Reading a nanobody interface on a Streptomyces protein, one mutation at a time

What is the target? It is a protein from an unclassified Streptomyces, annotated as a serine/threonine protein kinase, and the chain shown may be only one domain of it. Enzymes of this family attach phosphate to serine or threonine side chains of proteins.

Target sequence: MRLRRPASTAAAAVAIAAATALAASPAHAAEQWITFSYESPSGGWGYSTVTTGTSLKQLTCDQGTPDGLRTVSHLTMPNGNVHTLHASQGSGKCIDGSYSPMRGTYTLRVCLRNGAYGTDRHCDQNTFQY

The binder is a nanobody, a single antibody domain that usually meets its target through three loops, CDR1, CDR2 and CDR3. Both chains are numbered sequentially as shown, not by an antibody scheme.

Starting nanobody sequence: QVQLQESGGGTVQPGGSLKLSCSAAPEIFFKAYQMGWFRQAPGQEREFVAGIFSKFDFPYYADSVKGRFTISRDNAMNAVYLQMNSVKAEDTAVYYCAALLNKLSFNTAANYDYWGQGTQVTVSS

Predicted complex (target, then binder):
Amino acid sequence: MRLRRPASTAAAAVAIAAATALAASPAHAAEQWITFSYESPSGGWGYSTVTTGTSLKQLTCDQGTPDGLRTVSHLTMPNGNVHTLHASQGSGKCIDGSYSPMRGTYTLRVCLRNGAYGTDRHCDQNTFQY
Amino acid sequence: QVQLQESGGGTVQPGGSLKLSCSAAPEIFFKAYQMGWFRQAPGQEREFVAGIFSKFDFPYYADSVKGRFTISRDNAMNAVYLQMNSVKAEDTAVYYCAALLNKLSFNTAANYDYWGQGTQVTVSS
Repeated sequence: MRLRRPASTAAAAVAIAAATALAASPAHAAEQWITFSYESPSGGWGYSTVTTGTSLKQLTCDQGTPDGLRTVSHLTMPNGNVHTLHASQGSGKCIDGSYSPMRGTYTLRVCLRNGAYGTDRHCDQNTFQY
Repeated sequence: QVQLQESGGGTVQPGGSLKLSCSAAPEIFFKAYQMGWFRQAPGQEREFVAGIFSKFDFPYYADSVKGRFTISRDNAMNAVYLQMNSVKAEDTAVYYCAALLNKLSFNTAANYDYWGQGTQVTVSS
């Protein structure tokens, strides 16, 4: 008779409450990094940011005067995987991605490119630890 | 002796405007990767508000102030400004000017090399 009380009711409620508590935990301080790419101070340029937290967010934005170039970011994860974003919707427009964070070294590289299949130009990068 | 100095704090009504200034020693101003503003309400940690990167004089804003605050840079005066518009009660804090010399996380207060003394902003009816 003891098996009905502890197994079916309390365990299910505790599991739901534990999952809720984890989801309700406040995010620890998010950190942000930025990398820029530019053709010239008065021309086209762009940037990408990485923001840490419960997910890792990569934002890539095209900026500056129109010159036919898009901003391309390459986020290299600690495991070597690369996430590539194209900000191709015009100056002042952004694209984002979200990923599972992992410990280690990241490289955020940002370039300008003529079209989706063009050569990366004017690249710069920021290497950081998380 | 003073490396960063804030001015322009005070009391402002909700929806009002206030402009903060930060003058910097020239060697700090021109070496900085970014100069920025943090704020601290009582019992809270300092939080990033806005920064201006030396590259392109590019401003970057915390989501909470985007569209309401404008940061700008005056190279001739070695100064950074924070124009605060449409202020809310939640903007009440001590505002600090700070300089980041290295390409570290720009919203992490511990990474900043120089700090001003702070200026109080109070949003009150």

What does the site offer? Much of it is strand: target residues Gln32, Trp33, Ile34, Phe36, Trp45, Tyr47, Thr49, Leu59, Asp124 and Asn126. Loops add Ala30, Glu31, Ser37, Tyr38 and Glu39. The surface is therefore rich in aromatic and greasy side chains, with polar backbone and a few charges alongside. In the starting nanobody, CDR2 lays Phe53, Lys55, Phe56 and Phe58 over the greasy part, while CDR3 runs along target residues 30 to 34.

Structures and binding outcomes alike are predictions computed from models of the nanobody and target together; none has been measured. Each design below is compared with the parent sequence, meaning the best design so far.

1. What happens with glycine in place of Phe56 in CDR2 and leucine in place of Asn107 in CDR3? Prediction: binding is greatly reduced, and the parent sequence stands. In the parent, Phe56 packs against target Tyr38 and Trp45, while the Asn107 side chain hydrogen-bonds to the backbone of Ala30 and Gln32. The model finds no reliable placement for either new residue. Losing an aromatic ring and a polar side chain together probably matters, but this design cannot divide the blame.

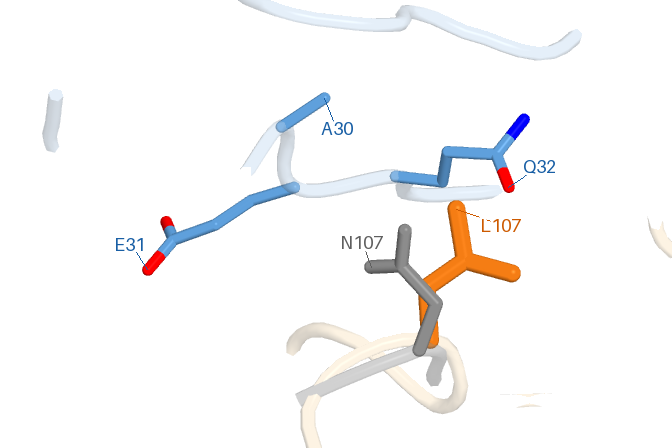
Close-up of leucine in place of Asn107, laid onto the earlier design's pose, near target Ala30, Glu31 and Gln32; old side chain gray, new one orange, target residues blue. Throughout, dashed lines are the polar contacts of just the one model drawn; the text counts only contacts that most of the models share.

2. What if position 107 is changed alone, with glycine in place of Asn107? Prediction: affinity is much lower. Glycine keeps only faint contact with target Ala29, Ala30 and Gln32, and the hydrogen bond from the nanobody's Tyr60 to Gln32 disappears too. The likely reason is simple: glycine has no side chain with which to replace asparagine's hydrogen bonds. The parent sequence still has Asn107.

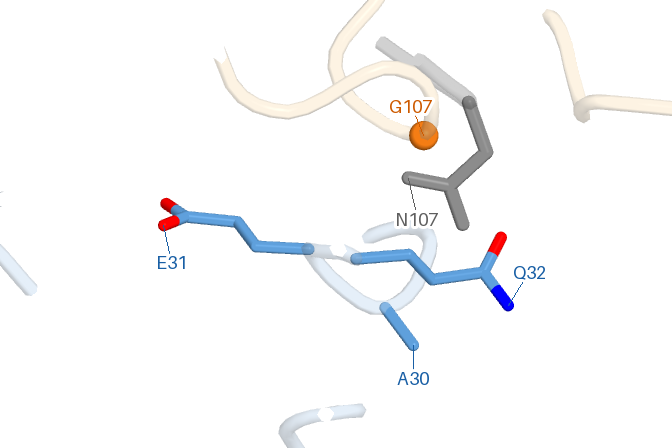
Close-up of glycine in place of Asn107, near target Ala30, Glu31 and Gln32.

3. Can three mutations work together: valine in place of Phe53, tryptophan in place of Phe56, both in CDR2, and serine in place of Asn107? Prediction: the combination is expected to hurt affinity badly. Phe53 normally packs on target Ile34 and Phe36, and none of the three replacements is placed with confidence. Serine is polar but shorter than asparagine, so it may not reach the same partners; still, the effects of the three changes cannot be separated. None is kept.

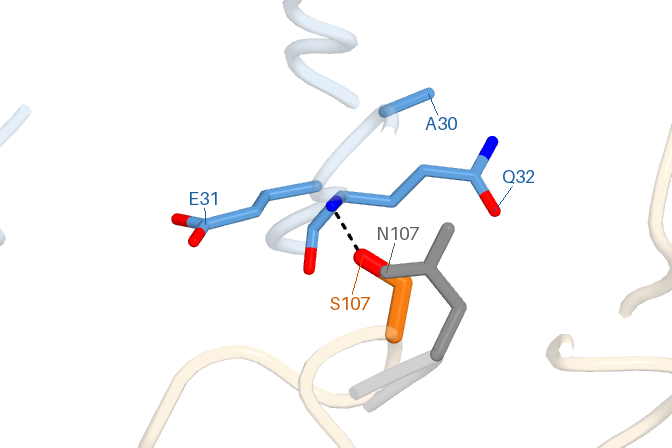
Close-up of serine in place of Asn107, near target Ala30, Glu31 and Gln32.

4. How does the interface respond to methionine in place of Phe53 and tyrosine in place of Phe106 in CDR3? Prediction: binding is strongly reduced. Phe106 packs on target Gln32, Trp33 and Ile34, and its backbone pairs with the backbone of Gln32. Neither new side chain settles into a trustworthy position. Methionine is greasy but not aromatic, and tyrosine adds a polar hydroxyl; either could be the problem. The parent sequence is unchanged.

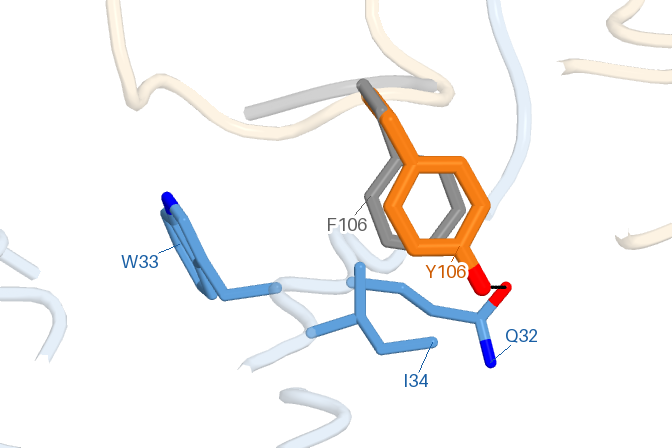
Close-up of tyrosine in place of Phe106, near target Gln32, Trp33 and Ile34.

5. Must position 58 in CDR2 be aromatic, or will leucine in place of Phe58 serve? Prediction: binding is improved, and leucine is carried forward. Phe58 packs on target Ile34, Phe36, Trp45 and Tyr47; leucine keeps all but Ile34. Meanwhile the nanobody's Tyr33 now packs on Ile34, and Ser105 on Glu31. A plausible reading is that a smaller greasy side chain still suits the aromatic patch while letting its neighbors sit closer.

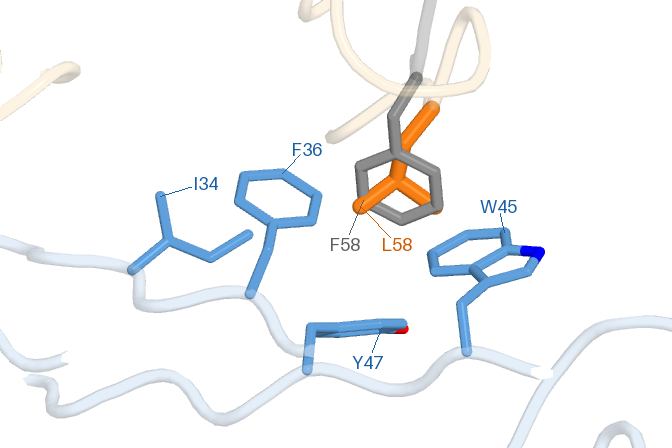
Close-up of leucine in place of Phe58, near target Ile34, Phe36, Trp45 and Tyr47.

6. With Leu58 in the parent sequence, what does aspartate in place of Thr108 do in CDR3? Prediction: affinity is much lower. Thr108 only grazes target Glu31, but aspartate brings a negative charge close to that residue's own negative charge. Repulsion is the likely cause. A hydrogen bond between the nanobody's Asn107 and target Gln32 is lost as well. Thr108 stays.

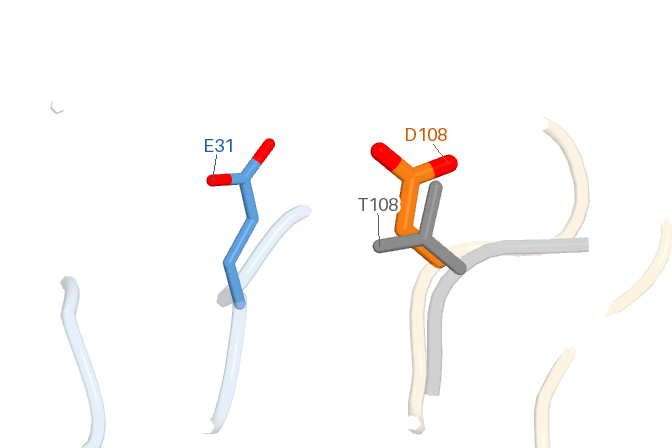
Close-up of aspartate in place of Thr108, near target Glu31.

7. Could position 58 be polar? This design puts glutamine in place of Leu58, and methionine in place of Leu104 in CDR3. Prediction: the pair is expected to reduce affinity sharply. Glutamine still packs on target Phe36, Trp45 and Tyr47, and methionine makes fuller contact with Trp33 than leucine did. The contact list thus shows no obvious loss. Glutamine's polar end may be poorly suited to an aromatic patch, though the methionine could share the blame. Leu58 and Leu104 remain.

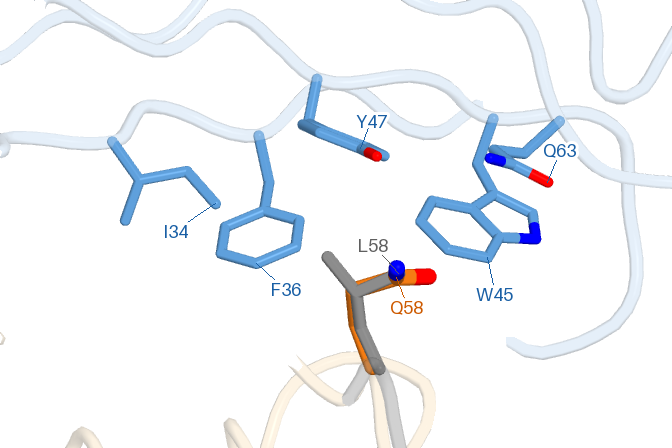
Close-up of glutamine in place of Leu58, near target Ile34, Phe36, Trp45, Tyr47 and Gln63.

8. What follows from arginine in place of Phe53, histidine in place of Lys103 and glutamine in place of Ser105, the last two in CDR3? Prediction: binding is far weaker than with the parent sequence. There, Phe53 packs on target Ile34 and Phe36, Lys103 forms a salt bridge with Asp124, and Ser105 hydrogen-bonds to the backbone of Gln32. No replacement has a dependable pose. Placing a charged arginine among greasy residues is a reasonable suspect, but only one of three. All three mutations are dropped.

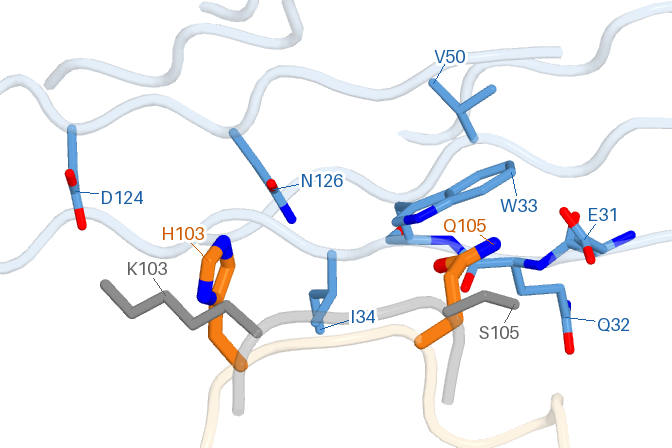
Close-up of histidine in place of Lys103 and glutamine in place of Ser105, laid onto the earlier design's pose, near target Glu31, Gln32, Trp33, Ile34, Val50, Asp124 and Asn126.

9. How much rests on the ring at position 56? Here glycine in place of Phe56 is the only mutation. Prediction: affinity falls steeply. In the parent sequence Phe56 packs on target Tyr38, Pro41 and Trp45, whereas the model cannot place the glycine version confidently. Glycine offers no side chain to cover these residues, which probably explains the loss. Phe56 is kept.

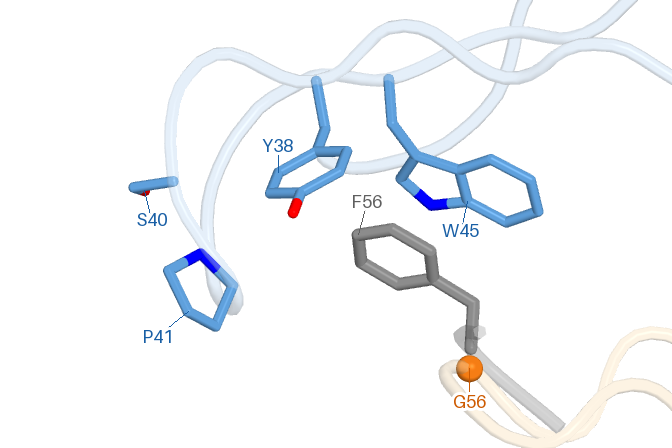
Close-up of glycine in place of Phe56, laid onto the earlier design's pose, near target Tyr38, Ser40, Pro41 and Trp45.

10. Is asparagine in place of Ser105 a small enough change to pass unnoticed? Prediction: no, binding is greatly reduced. Yet asparagine shows the same contacts as serine, packing on target Glu31 and Trp33 and hydrogen-bonding to the backbone of Gln32. The contacts do not explain the result. Ser105 remains in the parent sequence.

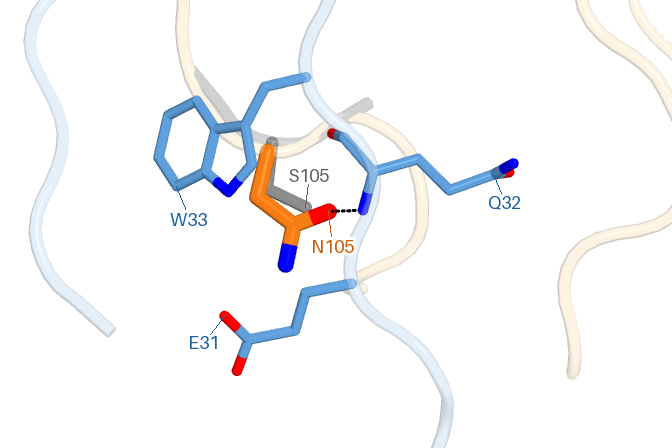
Close-up of asparagine in place of Ser105, near target Glu31, Gln32 and Trp33.

11. What do tryptophan in place of Phe53, proline in place of Ser105 and serine in place of Phe106 do together? Prediction: the trio is expected to hurt badly. None of the new residues is confidently placed. Proline lacks the hydroxyl of Ser105, and serine is too small and polar to replace the greasy surface of Phe106 against target Trp33 and Ile34. Either change could contribute, as could the larger ring at 53. The parent sequence carries on as before.

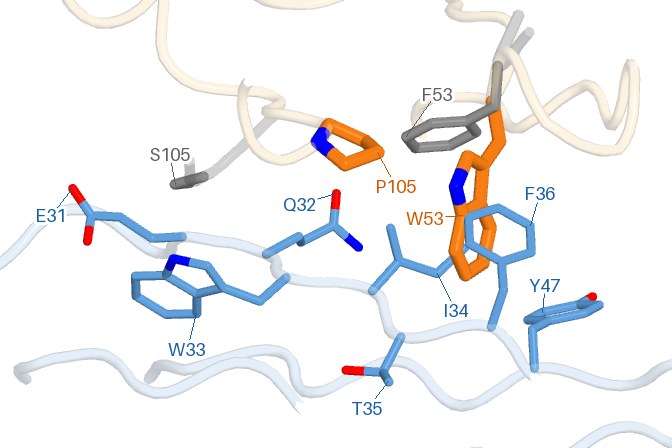
Close-up of tryptophan in place of Phe53 and proline in place of Ser105, laid onto the earlier design's pose, near target Glu31, Gln32, Trp33, Ile34, Thr35, Phe36 and Tyr47.

12. Since the target is rich in aromatic residues, what about phenylalanine in place of Asn107? Prediction: affinity is much lower. Asn107 hydrogen-bonds to the backbone of Ala30 and Gln32, and to Gln32 again. Phenylalanine's side chain cannot form such hydrogen bonds, and its pose is uncertain. The polar character of asparagine seems to be what is missed here, so Asn107 stays.

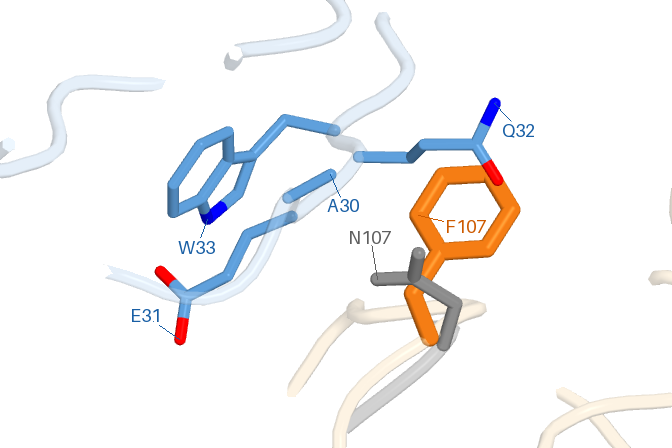
Close-up of phenylalanine in place of Asn107, laid onto the earlier design's pose, near target Ala30, Glu31, Gln32 and Trp33.

13. Do residues away from the target matter? This design has tyrosine in place of Phe29 and alanine in place of Gln34, both in CDR1, and serine in place of Asn102 in CDR3. Prediction: binding is improved, and all three mutations join the parent sequence. None of these positions has steady contact with the target before or after, so the contacts do not explain the gain. Nor can it be assigned to any one of the three.

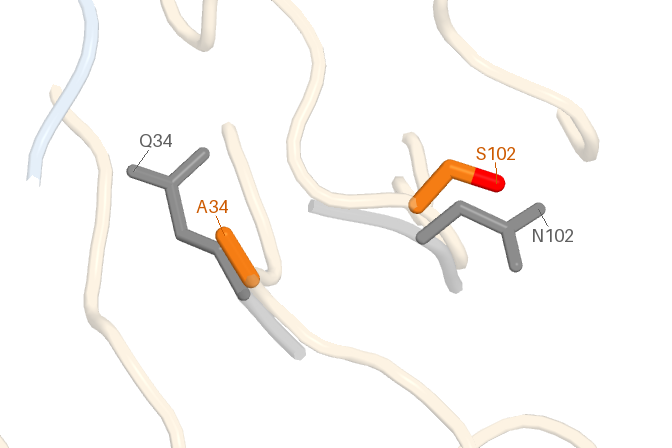
Close-up of alanine in place of Gln34 and serine in place of Asn102, with no target residue close enough to be drawn.

14. Next, what do tryptophan in place of Tyr60 in CDR2 and arginine in place of Ser102 in CDR3 bring? Prediction: affinity is higher again, and both are carried forward. Tyr60 hydrogen-bonds to target Gln32 and packs on it. Tryptophan keeps the hydrogen bond and packs on Tyr47, Thr49 and Leu59 instead. Arg102 has no steady target contact. The broader ring of tryptophan is a likely contributor, but the arginine was not tested separately.

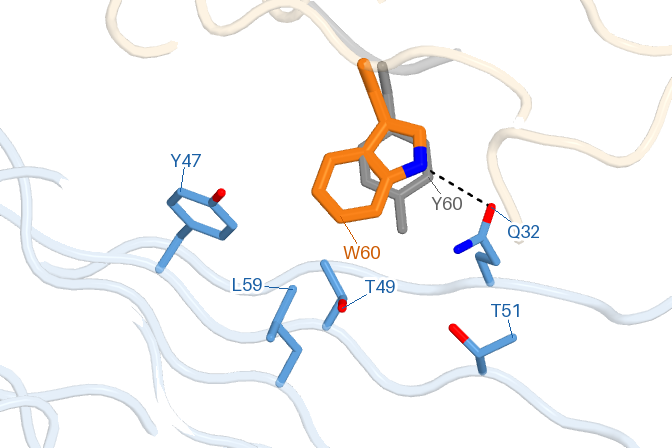
Close-up of tryptophan in place of Tyr60, near target Gln32, Tyr47, Thr49, Thr51 and Leu59.

15. Phe53 has so far changed only in company; what does valine in place of Phe53 do by itself? Prediction: binding is greatly reduced. Valine still packs on target Phe36 but no longer on Ile34. Elsewhere, Tyr33 loses its packing on Ile34, Phe106 its packing on Trp33, and Asn107 a hydrogen bond to Gln32. Valine's smaller, non-aromatic side chain probably covers too little. The parent sequence retains Phe53.

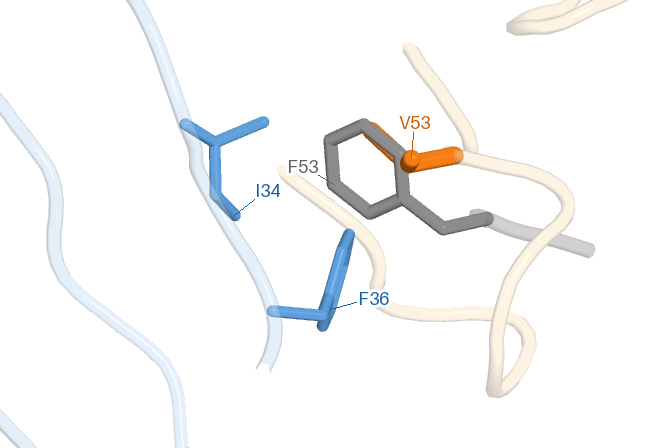
Close-up of valine in place of Phe53, near target Ile34 and Phe36.

16. Can a new charge pay its way? The mutations are histidine in place of Tyr33 in CDR1, with tyrosine in place of Lys103 and arginine in place of Ser105 in CDR3. Prediction: the set is expected to reduce affinity severely. Arg105 does form a salt bridge with target Glu31, and Tyr103 packs on Asn126. Against that, His33 loses the hydrogen bond to the backbone of Ile34, and position 105 loses its hydrogen bond to the backbone of Gln32. The new salt bridge apparently does not compensate, though no single mutation can be blamed. All three are dropped.

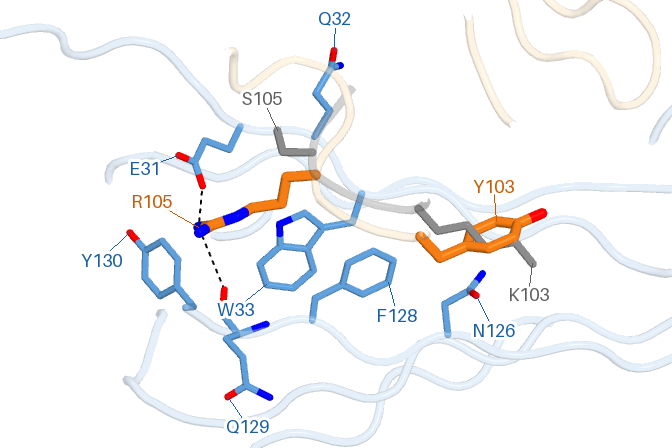
Close-up of tyrosine in place of Lys103 and arginine in place of Ser105, near target Glu31, Gln32, Trp33, Asn126, Phe128, Gln129 and Tyr130.

17. Finally, does a hydroxyl help at position 56, with tyrosine in place of Phe56? Prediction: binding is essentially unchanged. Tyrosine keeps the packing on target Phe36, Glu39 and Trp45 and adds hydrogen bonds to the backbone of Ser37 and Glu39. Keeping the aromatic ring probably preserves the interaction, while the extra hydrogen bonds bring no predicted net gain. The parent sequence keeps Phe56.

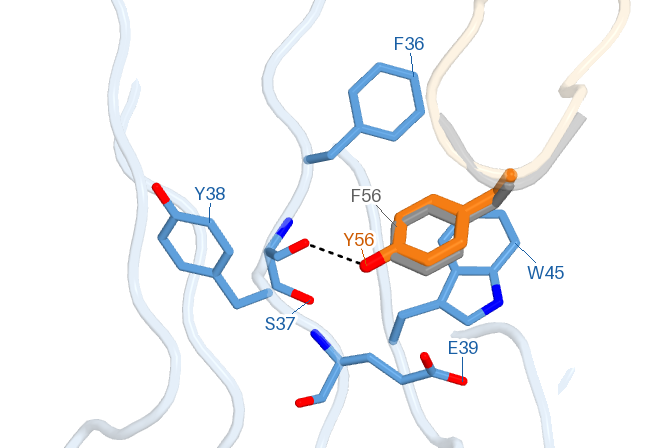
Close-up of tyrosine in place of Phe56, near target Phe36, Ser37, Tyr38, Glu39 and Trp45.

The best design overall is therefore the parent sequence after the fourteenth design. It carries tyrosine in place of Phe29, alanine in place of Gln34, leucine in place of Phe58, tryptophan in place of Tyr60 and arginine in place of Asn102. Its predicted binding is far better than that of the starting nanobody.

Final nanobody sequence: QVQLQESGGGTVQPGGSLKLSCSAAPEIYFKAYAMGWFRQAPGQEREFVAGIFSKFDLPWYADSVKGRFTISRDNAMNAVYLQMNSVKAEDTAVYYCAALLRKLSFNTAANYDYWGQGTQVTVSS

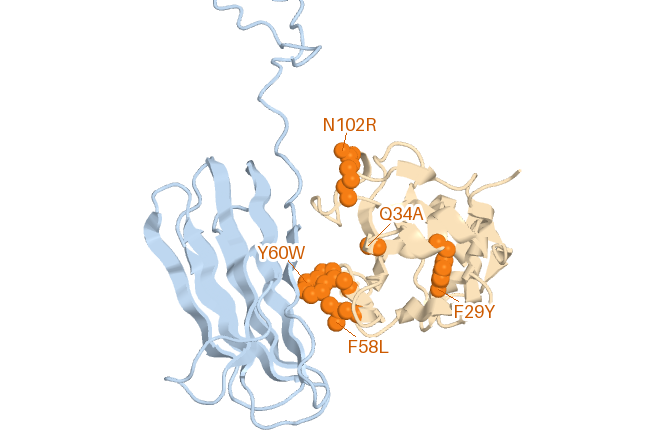
The whole final complex, with the target pale blue, the nanobody pale orange, and the side chains that differ from the start shown as orange spheres.

What, then, does this target want from a binder? On CDR2, the predictions favor greasy side chains over the patch formed by target Ile34, Phe36, Trp45 and Tyr47. Position 53 favors phenylalanine: valine alone is costly, and methionine, arginine and tryptophan appear only in losing combinations. Position 56 favors an aromatic ring, with phenylalanine and tyrosine about equal and glycine costly; tryptophan there was never tested alone. Position 58 favors leucine over phenylalanine, and glutamine looks doubtful, though it was tested alongside another mutation. Tryptophan at 60 looks promising, with the same caution.

On CDR3, the predictions favor a side chain at 107 that can hydrogen-bond around target Ala30 and Gln32. Asparagine does this; glycine and phenylalanine each fail alone, and leucine and serine fail in company. Serine is the best choice seen at 105, where even asparagine is costly for reasons the contacts do not reveal. Phenylalanine at 106 and tyrosine at 33 make useful-looking contacts, but their replacements were tested only in groups.

What should be avoided? Chiefly, a negative charge at 108 beside target Glu31, and the loss of side chains that cover the greasy patch. A new salt bridge is no guarantee of a gain, and neither is an added hydrogen bond. Finally, positions 29, 34 and 102 touch nothing steadily, yet changes there accompany predicted gains, so residues outside the contact surface deserve testing too, preferably one at a time.